Side-chain swaps in a nanobody against ClpS

The site on ClpS, an adapter for the ATP-dependent Clp protease, here from Paracoccaceae, poses a problem of mixed chemistry. Its largely helical surface sets nonpolar side chains among charged ones, so a binder must cover the former without leaving the latter short of water or polar partners. All structures are computer-generated, and every effect on binding is predicted from them rather than measured.

Target sequence: MSEKVVLLPKTATRSAPARPALHRVLLVNDDFTPRDFVVTVLGAVFRMGPERARGVMLTAHRRGCCVVAVFTREVAETKAGQATAMGTRAGYPLRFTTEPEC

Starting nanobody: QVQLVESGGGLVQAGGSLRLSCAASGFTGTILLMAWYRQAPGKEREWVAAIIPILGTTRYADSVKGRFTISRDNAKNTVYLQMNSLKPEDTAVYYCNVLILDSSGDVNFYWGQGTQVTVSA

Predicted structure:
């Protein structure tokens, strides 16, 4: 067993200020919520036009979910919560989630 | 300030009917959805029915399908719940819930104070 000696100088450094973390809002696919209702939610909460909303739904159907928007953490969580709650109040299993964008 | 006024509750015998109403006022913006919930003593509040005005769509819990009808008077911002063939199990406080998209783009949820429905055997 050889012994390795490594001498490193002590340097006091400050890390750079943290940048605001961005979060994605995702539409999670479900087979029960009608397309017209999803379009209504995307328009009301995310200001999304109907053609873009249909593309989002197609992607979510094919891949299980689709990114709807990107915001700061608090805004993303608020918007996902509002959109999900619209589904709950209408009696649908509609779900929006958030995750860090990286 | 948004106000929701529920009315139409009361005591009725099993098999009877009641019509609840909920009038919304004091807001700006667009009503996205109007719903009825109910809460029996010792139980959690449960969803009963919803109407989505822009789509003209109505939705019902399985326990009330065929007996309850939700409807809306567009001119008065009022939602109704026609309850037919009432059962003792329908005894609860019924709450109106209204979702409003305000002019700032925020979706807000408002609850009424509730109206008591009591169905006797």
């Amino acid at each position: 067993m050889s012994e390795k000696v490594v001498l490193l100088p002590k340097t006091a450094t400050r890390s750079a200020p943290a940048r605001p973390a961005l979060h994605r809002v995702l539409l999670v696919n479900d087979d029960f919520t009608p397309r017209d209702f999803v379009v209504t939610v995307l328009g009301a909460v995310f200001r999304m036009g109907p053609e873009r909303a249909r593309g989002v739904m197609l992607t979510a159907h094919r891949r299980g979910c689709c990114v709807v928007a990107v915001f700061t953490r608090e805004v993303a969580e608020t918007k996902a919560g509002q959109a999900t709650a619209m589904g709950t109040r209408a009696g649908y299993p509609l779900r929006f989630t958030t995750e860090p964008e990286c | 300030q948004v106000q929701l006024v529920e009315s139409g509750g009361g005591l009725v015998q099993a098999g009877g009917s009641l019509r609840l109403s909920c009038a919304a006022s004091g807001f700006t913006g667009t009503i996205l959805l109007m719903a009825w919930y109910r809460q029996a003593p010792g139980k959690e509040r449960e969803w009963v029915a919803a109407i989505i005005p822009i789509l003209g769509t109505t939705r019902y819990a399985d326990s009330v399908k065929g007996r309850f009808t939700i409807s809306r008077d567009n001119a008065k911002n009022t939602v109704y719940l026609q309850m037919n063939s009432l059962k003792p199990e329908d005894t609860a406080v019924y709450y109106c819930n209204v979702l409003i998209l305000d002019s700032s783009g925020d979706v807000n949820f408002y609850w009424g104070q509730g109206t008591q429905v009591t169905v006797s055997a």

Numbering runs sequentially along each chain, not by an antibody scheme. Every swap is in the nanobody, and each mutant is built on and compared with the running best, initially the starting design.

The first mutant has aspartate in place of Leu33 (CDR1) and isoleucine in place of Gly105 (CDR3), and is strongly disfavored by the calculation. Leu33 normally rests against the target's Arg89 and Ala90, while Gly105 only grazes ClpS. The mutant has no reliable docked structure, so a cost for burying charge or crowding the loop is conjecture.

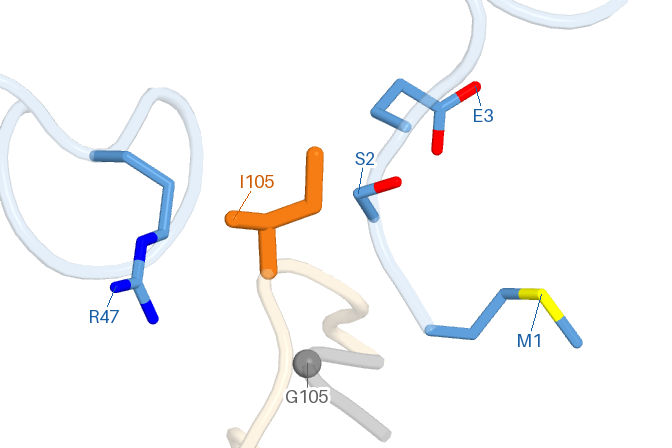
Isoleucine in place of Gly105 near the target's Met1, Ser2, Glu3 and Arg47, with the old residue gray, the new one orange and the target blue. The close-ups each come from a single predicted structure, whose polar contacts are dashed; the discussion ignores those that don't recur across predictions.

Isoleucine in place of Arg59 (CDR2), with glycine for Leu99 and leucine for Phe109 (both CDR3), is predicted to destabilize the complex greatly. Arg59 hydrogen-bonds to the target's Gly91 backbone, and the other two cover its Ala85, Met86 and Arg89. No dependable binding mode emerges, perhaps because a hydrogen-bond donor and much nonpolar surface disappear together.

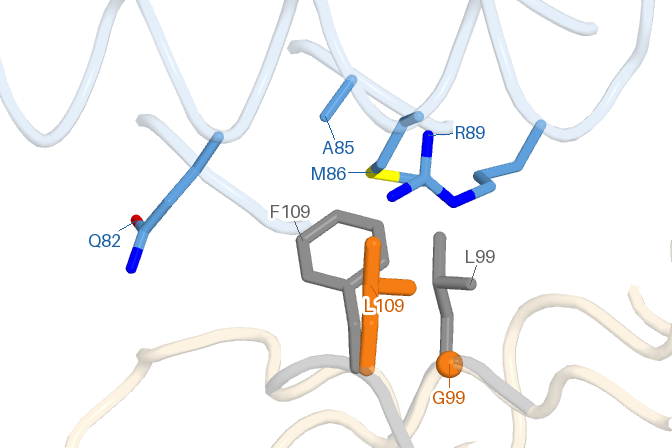
The Leu99-to-glycine and Phe109-to-leucine swaps, overlaid on the earlier pose, with the target's Gln82, Ala85, Met86 and Arg89.

Tyrosine in place of Leu33, leucine for Val107 (CDR3) and alanine for Phe109 are also heavily disfavored, and the docking is uncertain. Val107 bonds to the target's Gln82 through its backbone, which leucine could also do, so suspicion falls more on the two swaps beside the target's Arg89.

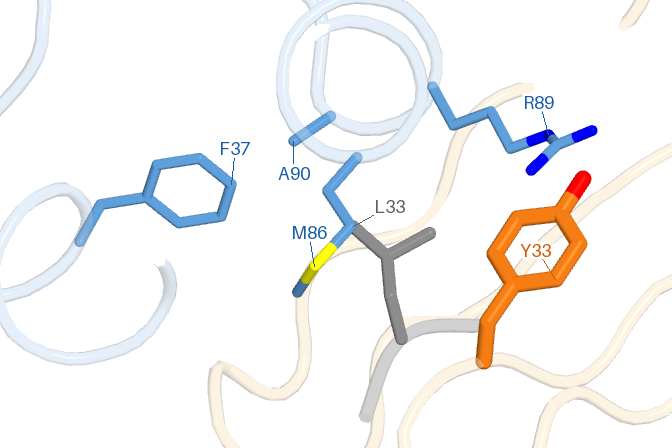
Tyrosine in place of Leu33, with the target's Phe37, Met86, Arg89 and Ala90.

Isoleucine in place of Thr57 (CDR2), with glutamine for Asn108 (CDR3), is predicted to stabilize the complex, and this mutant becomes the running best. Either residue at 57 just brushes the target's Tyr92, and neither at 108 keeps a lasting contact. These contacts do not explain the gain.

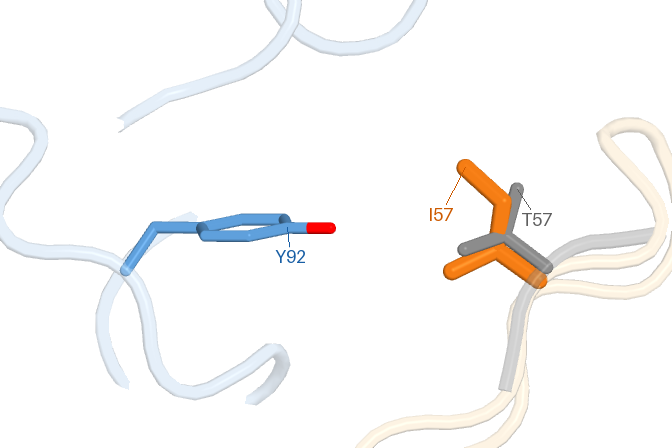
Isoleucine in place of Thr57, with the target's Tyr92.

Phenylalanine in place of Leu33 and valine for Gly105 are predicted to destabilize the complex severely. In the running best, Leu33 meets the target's Phe37, Arg89 and Ala90, and the Gly105 backbone hydrogen-bonds to its Arg47. Added bulk could disturb either position, but the mutant cannot be placed with confidence.

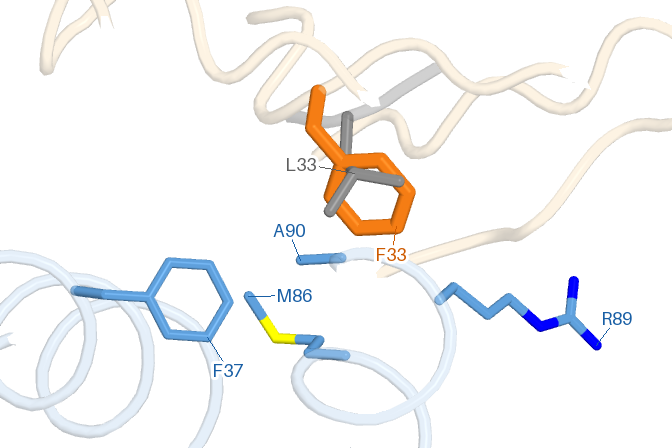
Phenylalanine in place of Leu33, with the target's Phe37, Met86, Arg89 and Ala90.

Glutamate in place of Asp106 (CDR3) is favored by the calculation and is carried forward. Aspartate hardly reaches the target's Arg47 and Lys79, whereas glutamate forms a salt bridge with Lys79. The binder's Val107 also gains contact with the target's Met86. The charge is unchanged, so the benefit of this single swap probably comes from the reach of one extra methylene.

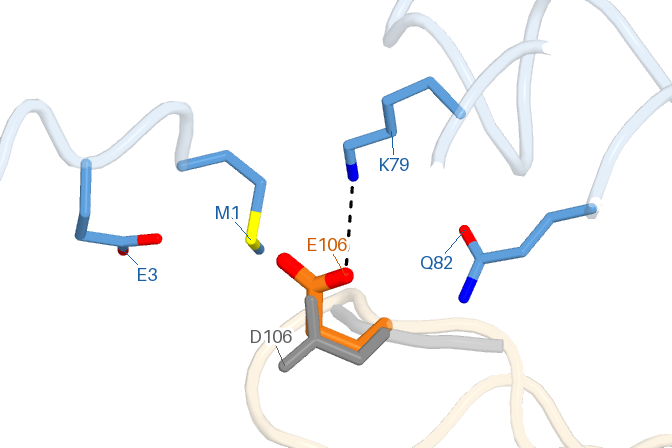
Glutamate in place of Asp106, with the target's Met1, Glu3, Lys79 and Gln82.

With tryptophan in place of Ser104 (CDR3) and leucine for Glu106, the mutant is disfavored. Position 104 advances from a glancing contact to a backbone hydrogen bond with the target's Arg47, but Leu106 finds no steady partner. Losing the salt bridge to the target's Lys79 plausibly outweighs the new bond.

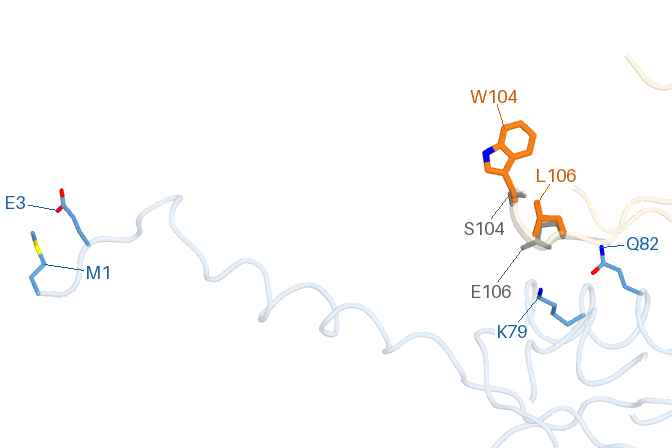
The Ser104-to-tryptophan and Glu106-to-leucine swaps, with the target's Met1, Glu3, Lys79 and Gln82.

Phenylalanine in place of Leu33, with glutamate for Asn97 and valine for Leu101 (both CDR3), is strongly disfavored. Asn97 hydrogen-bonds to the target's Arg89, and Leu101 skims its Ala44. Glutamate might in principle pair with that arginine, but no trustworthy complex results. The Leu33 swap recurs here, though its share of the loss is unknown.

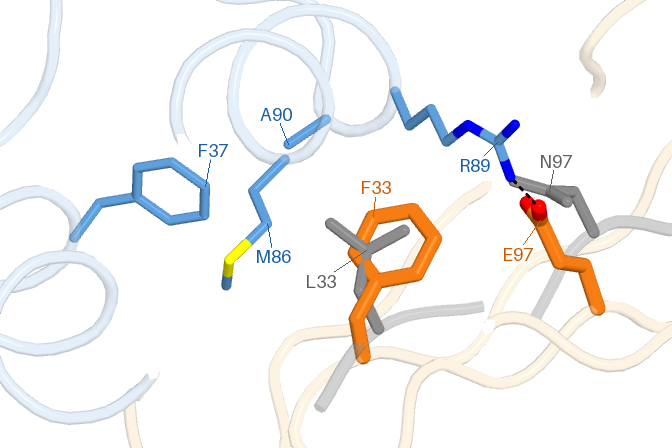
The Leu33-to-phenylalanine and Asn97-to-glutamate swaps, with the target's Phe37, Met86, Arg89 and Ala90.

Threonine in place of Ile57, glutamine for Leu101 and aspartate for Glu106 are predicted to destabilize the complex. Gln101 gains a hydrogen bond to the target's Ala44 backbone, and several neighboring contacts shift. Asp106, however, loses the salt bridge to the target's Lys79, again suggesting that side-chain length matters there.

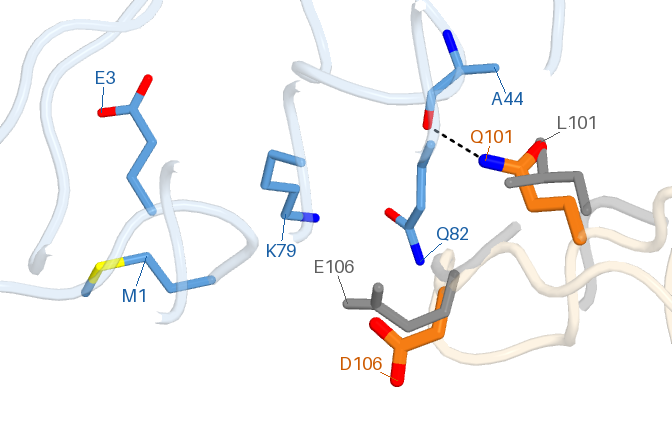
The Glu106-to-aspartate and Leu101-to-glutamine swaps, with the target's Met1, Glu3, Ala44, Lys79 and Gln82.

The calculation disfavors threonine in place of Ile57 combined with aspartate for Ser103 (CDR3). Position 57 remains at the fringe of the target's Tyr92, and 103 has no persistent contact before or after, so the contacts offer no reason for the decline.

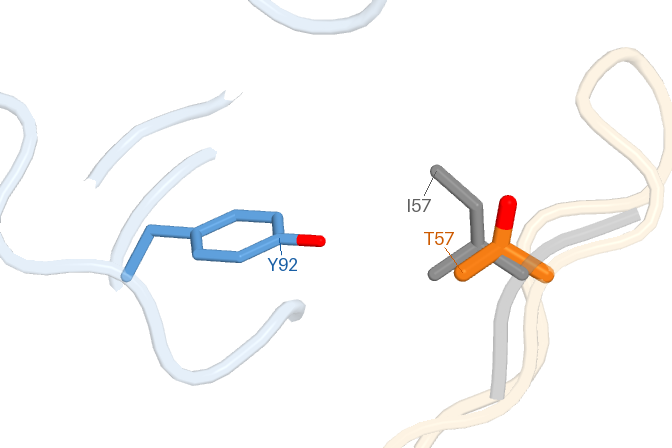
Threonine in place of Ile57, with the target's Tyr92.

Arginine in place of Leu33, tryptophan for Leu55 (CDR2) and tyrosine for Leu99 bring a large predicted destabilization. All three leucines lie against ClpS: Leu33 on its Arg89 and Ala90, Leu55 on its Asp36 and Phe37, and Leu99 on its Met86 and Arg89. Crowding or charge repulsion could be responsible, but the mutant's position is too uncertain to tell.

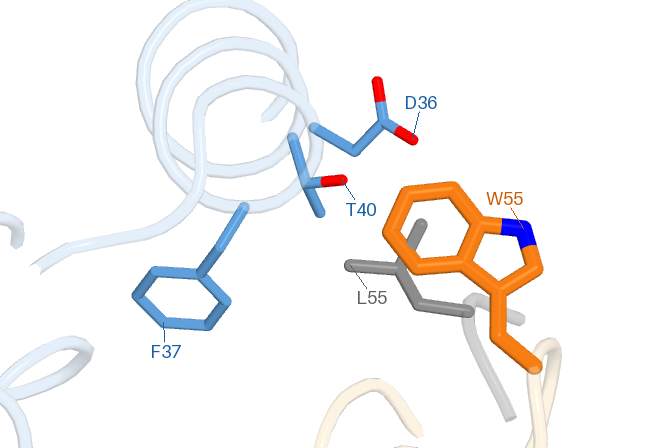
Tryptophan in place of Leu55, overlaid on the earlier pose, with the target's Asp36, Phe37 and Thr40.

Phenylalanine in place of both Leu55 and Leu99, with leucine for Phe109, is sharply disfavored. Phe55 keeps the target's Asp36 but loses its Phe37, while Phe99 adds the target's Ala85 to the existing contacts. Leu109 no longer holds the target's Gln82, Ala85 or Arg89. A ring at 99 apparently cannot offset these losses.

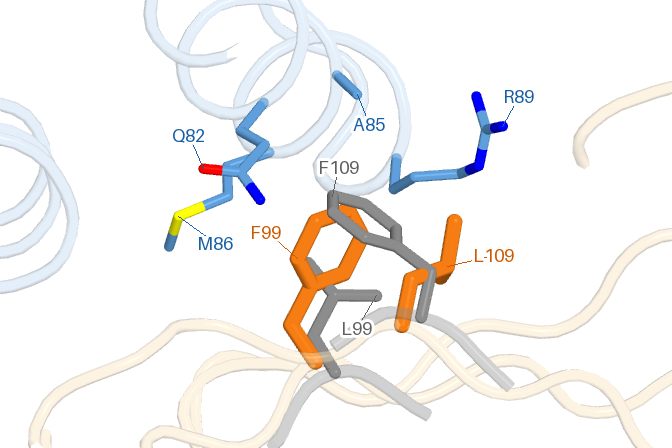
The Leu99-to-phenylalanine and Phe109-to-leucine swaps, with the target's Gln82, Ala85, Met86 and Arg89.

Valine in place of Ile54 (CDR2), threonine for Ile57 and isoleucine for Leu99 are predicted to stabilize the complex, giving a new running best. Val54 lightly touches the target's Thr40, where isoleucine had no steady contact, and Ile99 retains the target's Met86 and Arg89. The binder's Asn97 now also packs against that arginine, while its Val107 leaves the methionine. A subtly better fit is possible, but no single swap can be credited. Evidently isoleucine is not essential at 57.

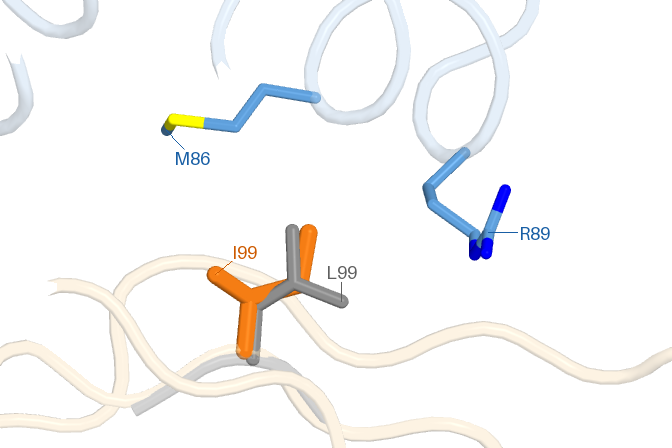
Isoleucine in place of Leu99, with the target's Met86 and Arg89.

Histidine in place of Arg59, with alanine for both Ser104 and Gly105, is predicted to destabilize the complex greatly. Arg59 hydrogen-bonds to the backbone of the target's Ala90 and Gly91, whereas the shorter histidine bonds to its Tyr92 instead. Position 104 loses its backbone bond to the target's Arg47, and 105 remains marginal. The lost bonds are a likely cause.

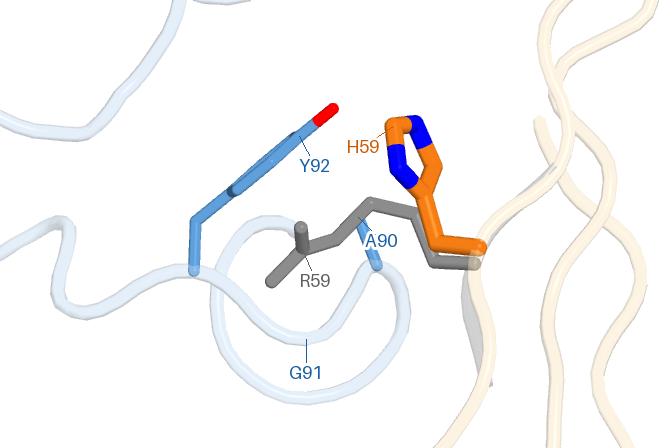
Histidine in place of Arg59, with the target's Ala90, Gly91 and Tyr92.

Serine in place of Ala50 (CDR2), with lysine for both Leu55 and Arg59, is disfavored. Ser50 adds a hydrogen bond to the target's Ala90 backbone, and Lys55 trades nonpolar packing for a salt bridge with its Asp36. Lys59 lies against the target's Gly91 and Tyr92 without arginine's hydrogen bonds, and the binder's Leu33, Trp47 and Ser104 each lose a contact. The new polar pairs seem not to repay these losses.

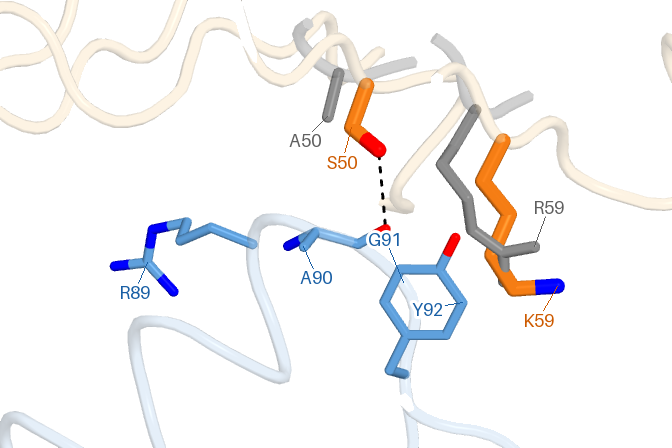
The Ala50-to-serine and Arg59-to-lysine swaps, with the target's Arg89, Ala90, Gly91 and Tyr92.

Isoleucine in place of Leu32 (CDR1) leaves predicted stability essentially unchanged, and the running best stands. Both isomers sit against the target's Met86, which appears to accept either shape.

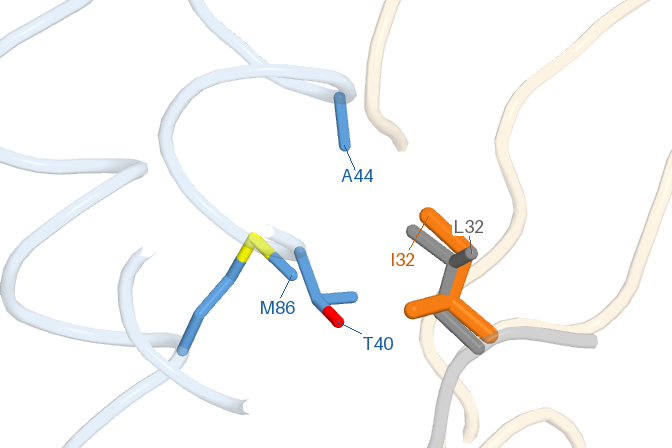
Isoleucine in place of Leu32, with the target's Thr40, Ala44 and Met86.

The best design overall carries Val54, Ile99, Glu106 and Gln108, with position 57 back to threonine. The calculation strongly favors it over the start, and its interface is predicted with confidence.

Final nanobody: QVQLVESGGGLVQAGGSLRLSCAASGFTGTILLMAWYRQAPGKEREWVAAIIPVLGTTRYADSVKGRFTISRDNAKNTVYLQMNSLKPEDTAVYYCNVIILDSSGEVQFYWGQGTQVTVSA

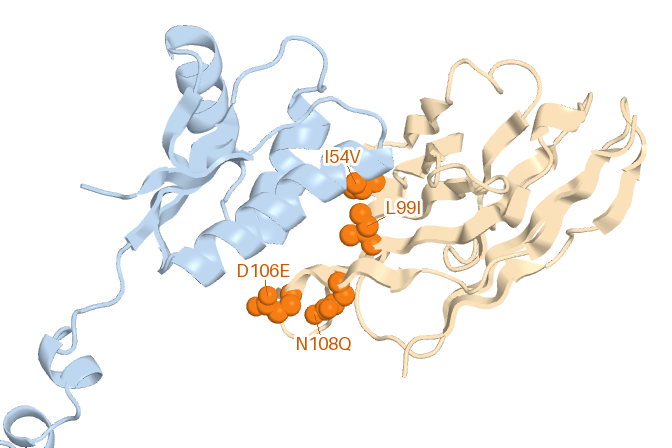
The final complex, with ClpS pale blue, the nanobody pale orange and side chains that differ from the start as orange spheres.

Against ClpS, the predictions favor a close nonpolar cover over the target's Phe37, Ala85, Met86, Arg89 and Ala90. The binder supplies aliphatic side chains at 32, 33, 52, 55 and 99, a small alanine at 50, and aromatic rings at Phe109 and the framework's Tyr37 and Trp47. Around this cover, they favor polar groups with enough reach: Arg59 for the target's Ala90 and Gly91 backbone, and Glu106, which in the final model pairs with both the target's Arg47 and Lys79. The binder's Asn97 and the backbones of its Ser104 and Val107 add hydrogen bonds to the target's Arg89, Arg47 and Gln82, respectively.

The calculation disfavors mutants with charged or aromatic residues at binder positions 33, 55 or 99, smaller residues at 109, anything tried in place of Arg59 or Gly105, or loss of glutamate at 106. These cautions rest mostly on combined swaps, so they are less certain than the predicted preference for glutamate over aspartate at 106, which a single swap isolates.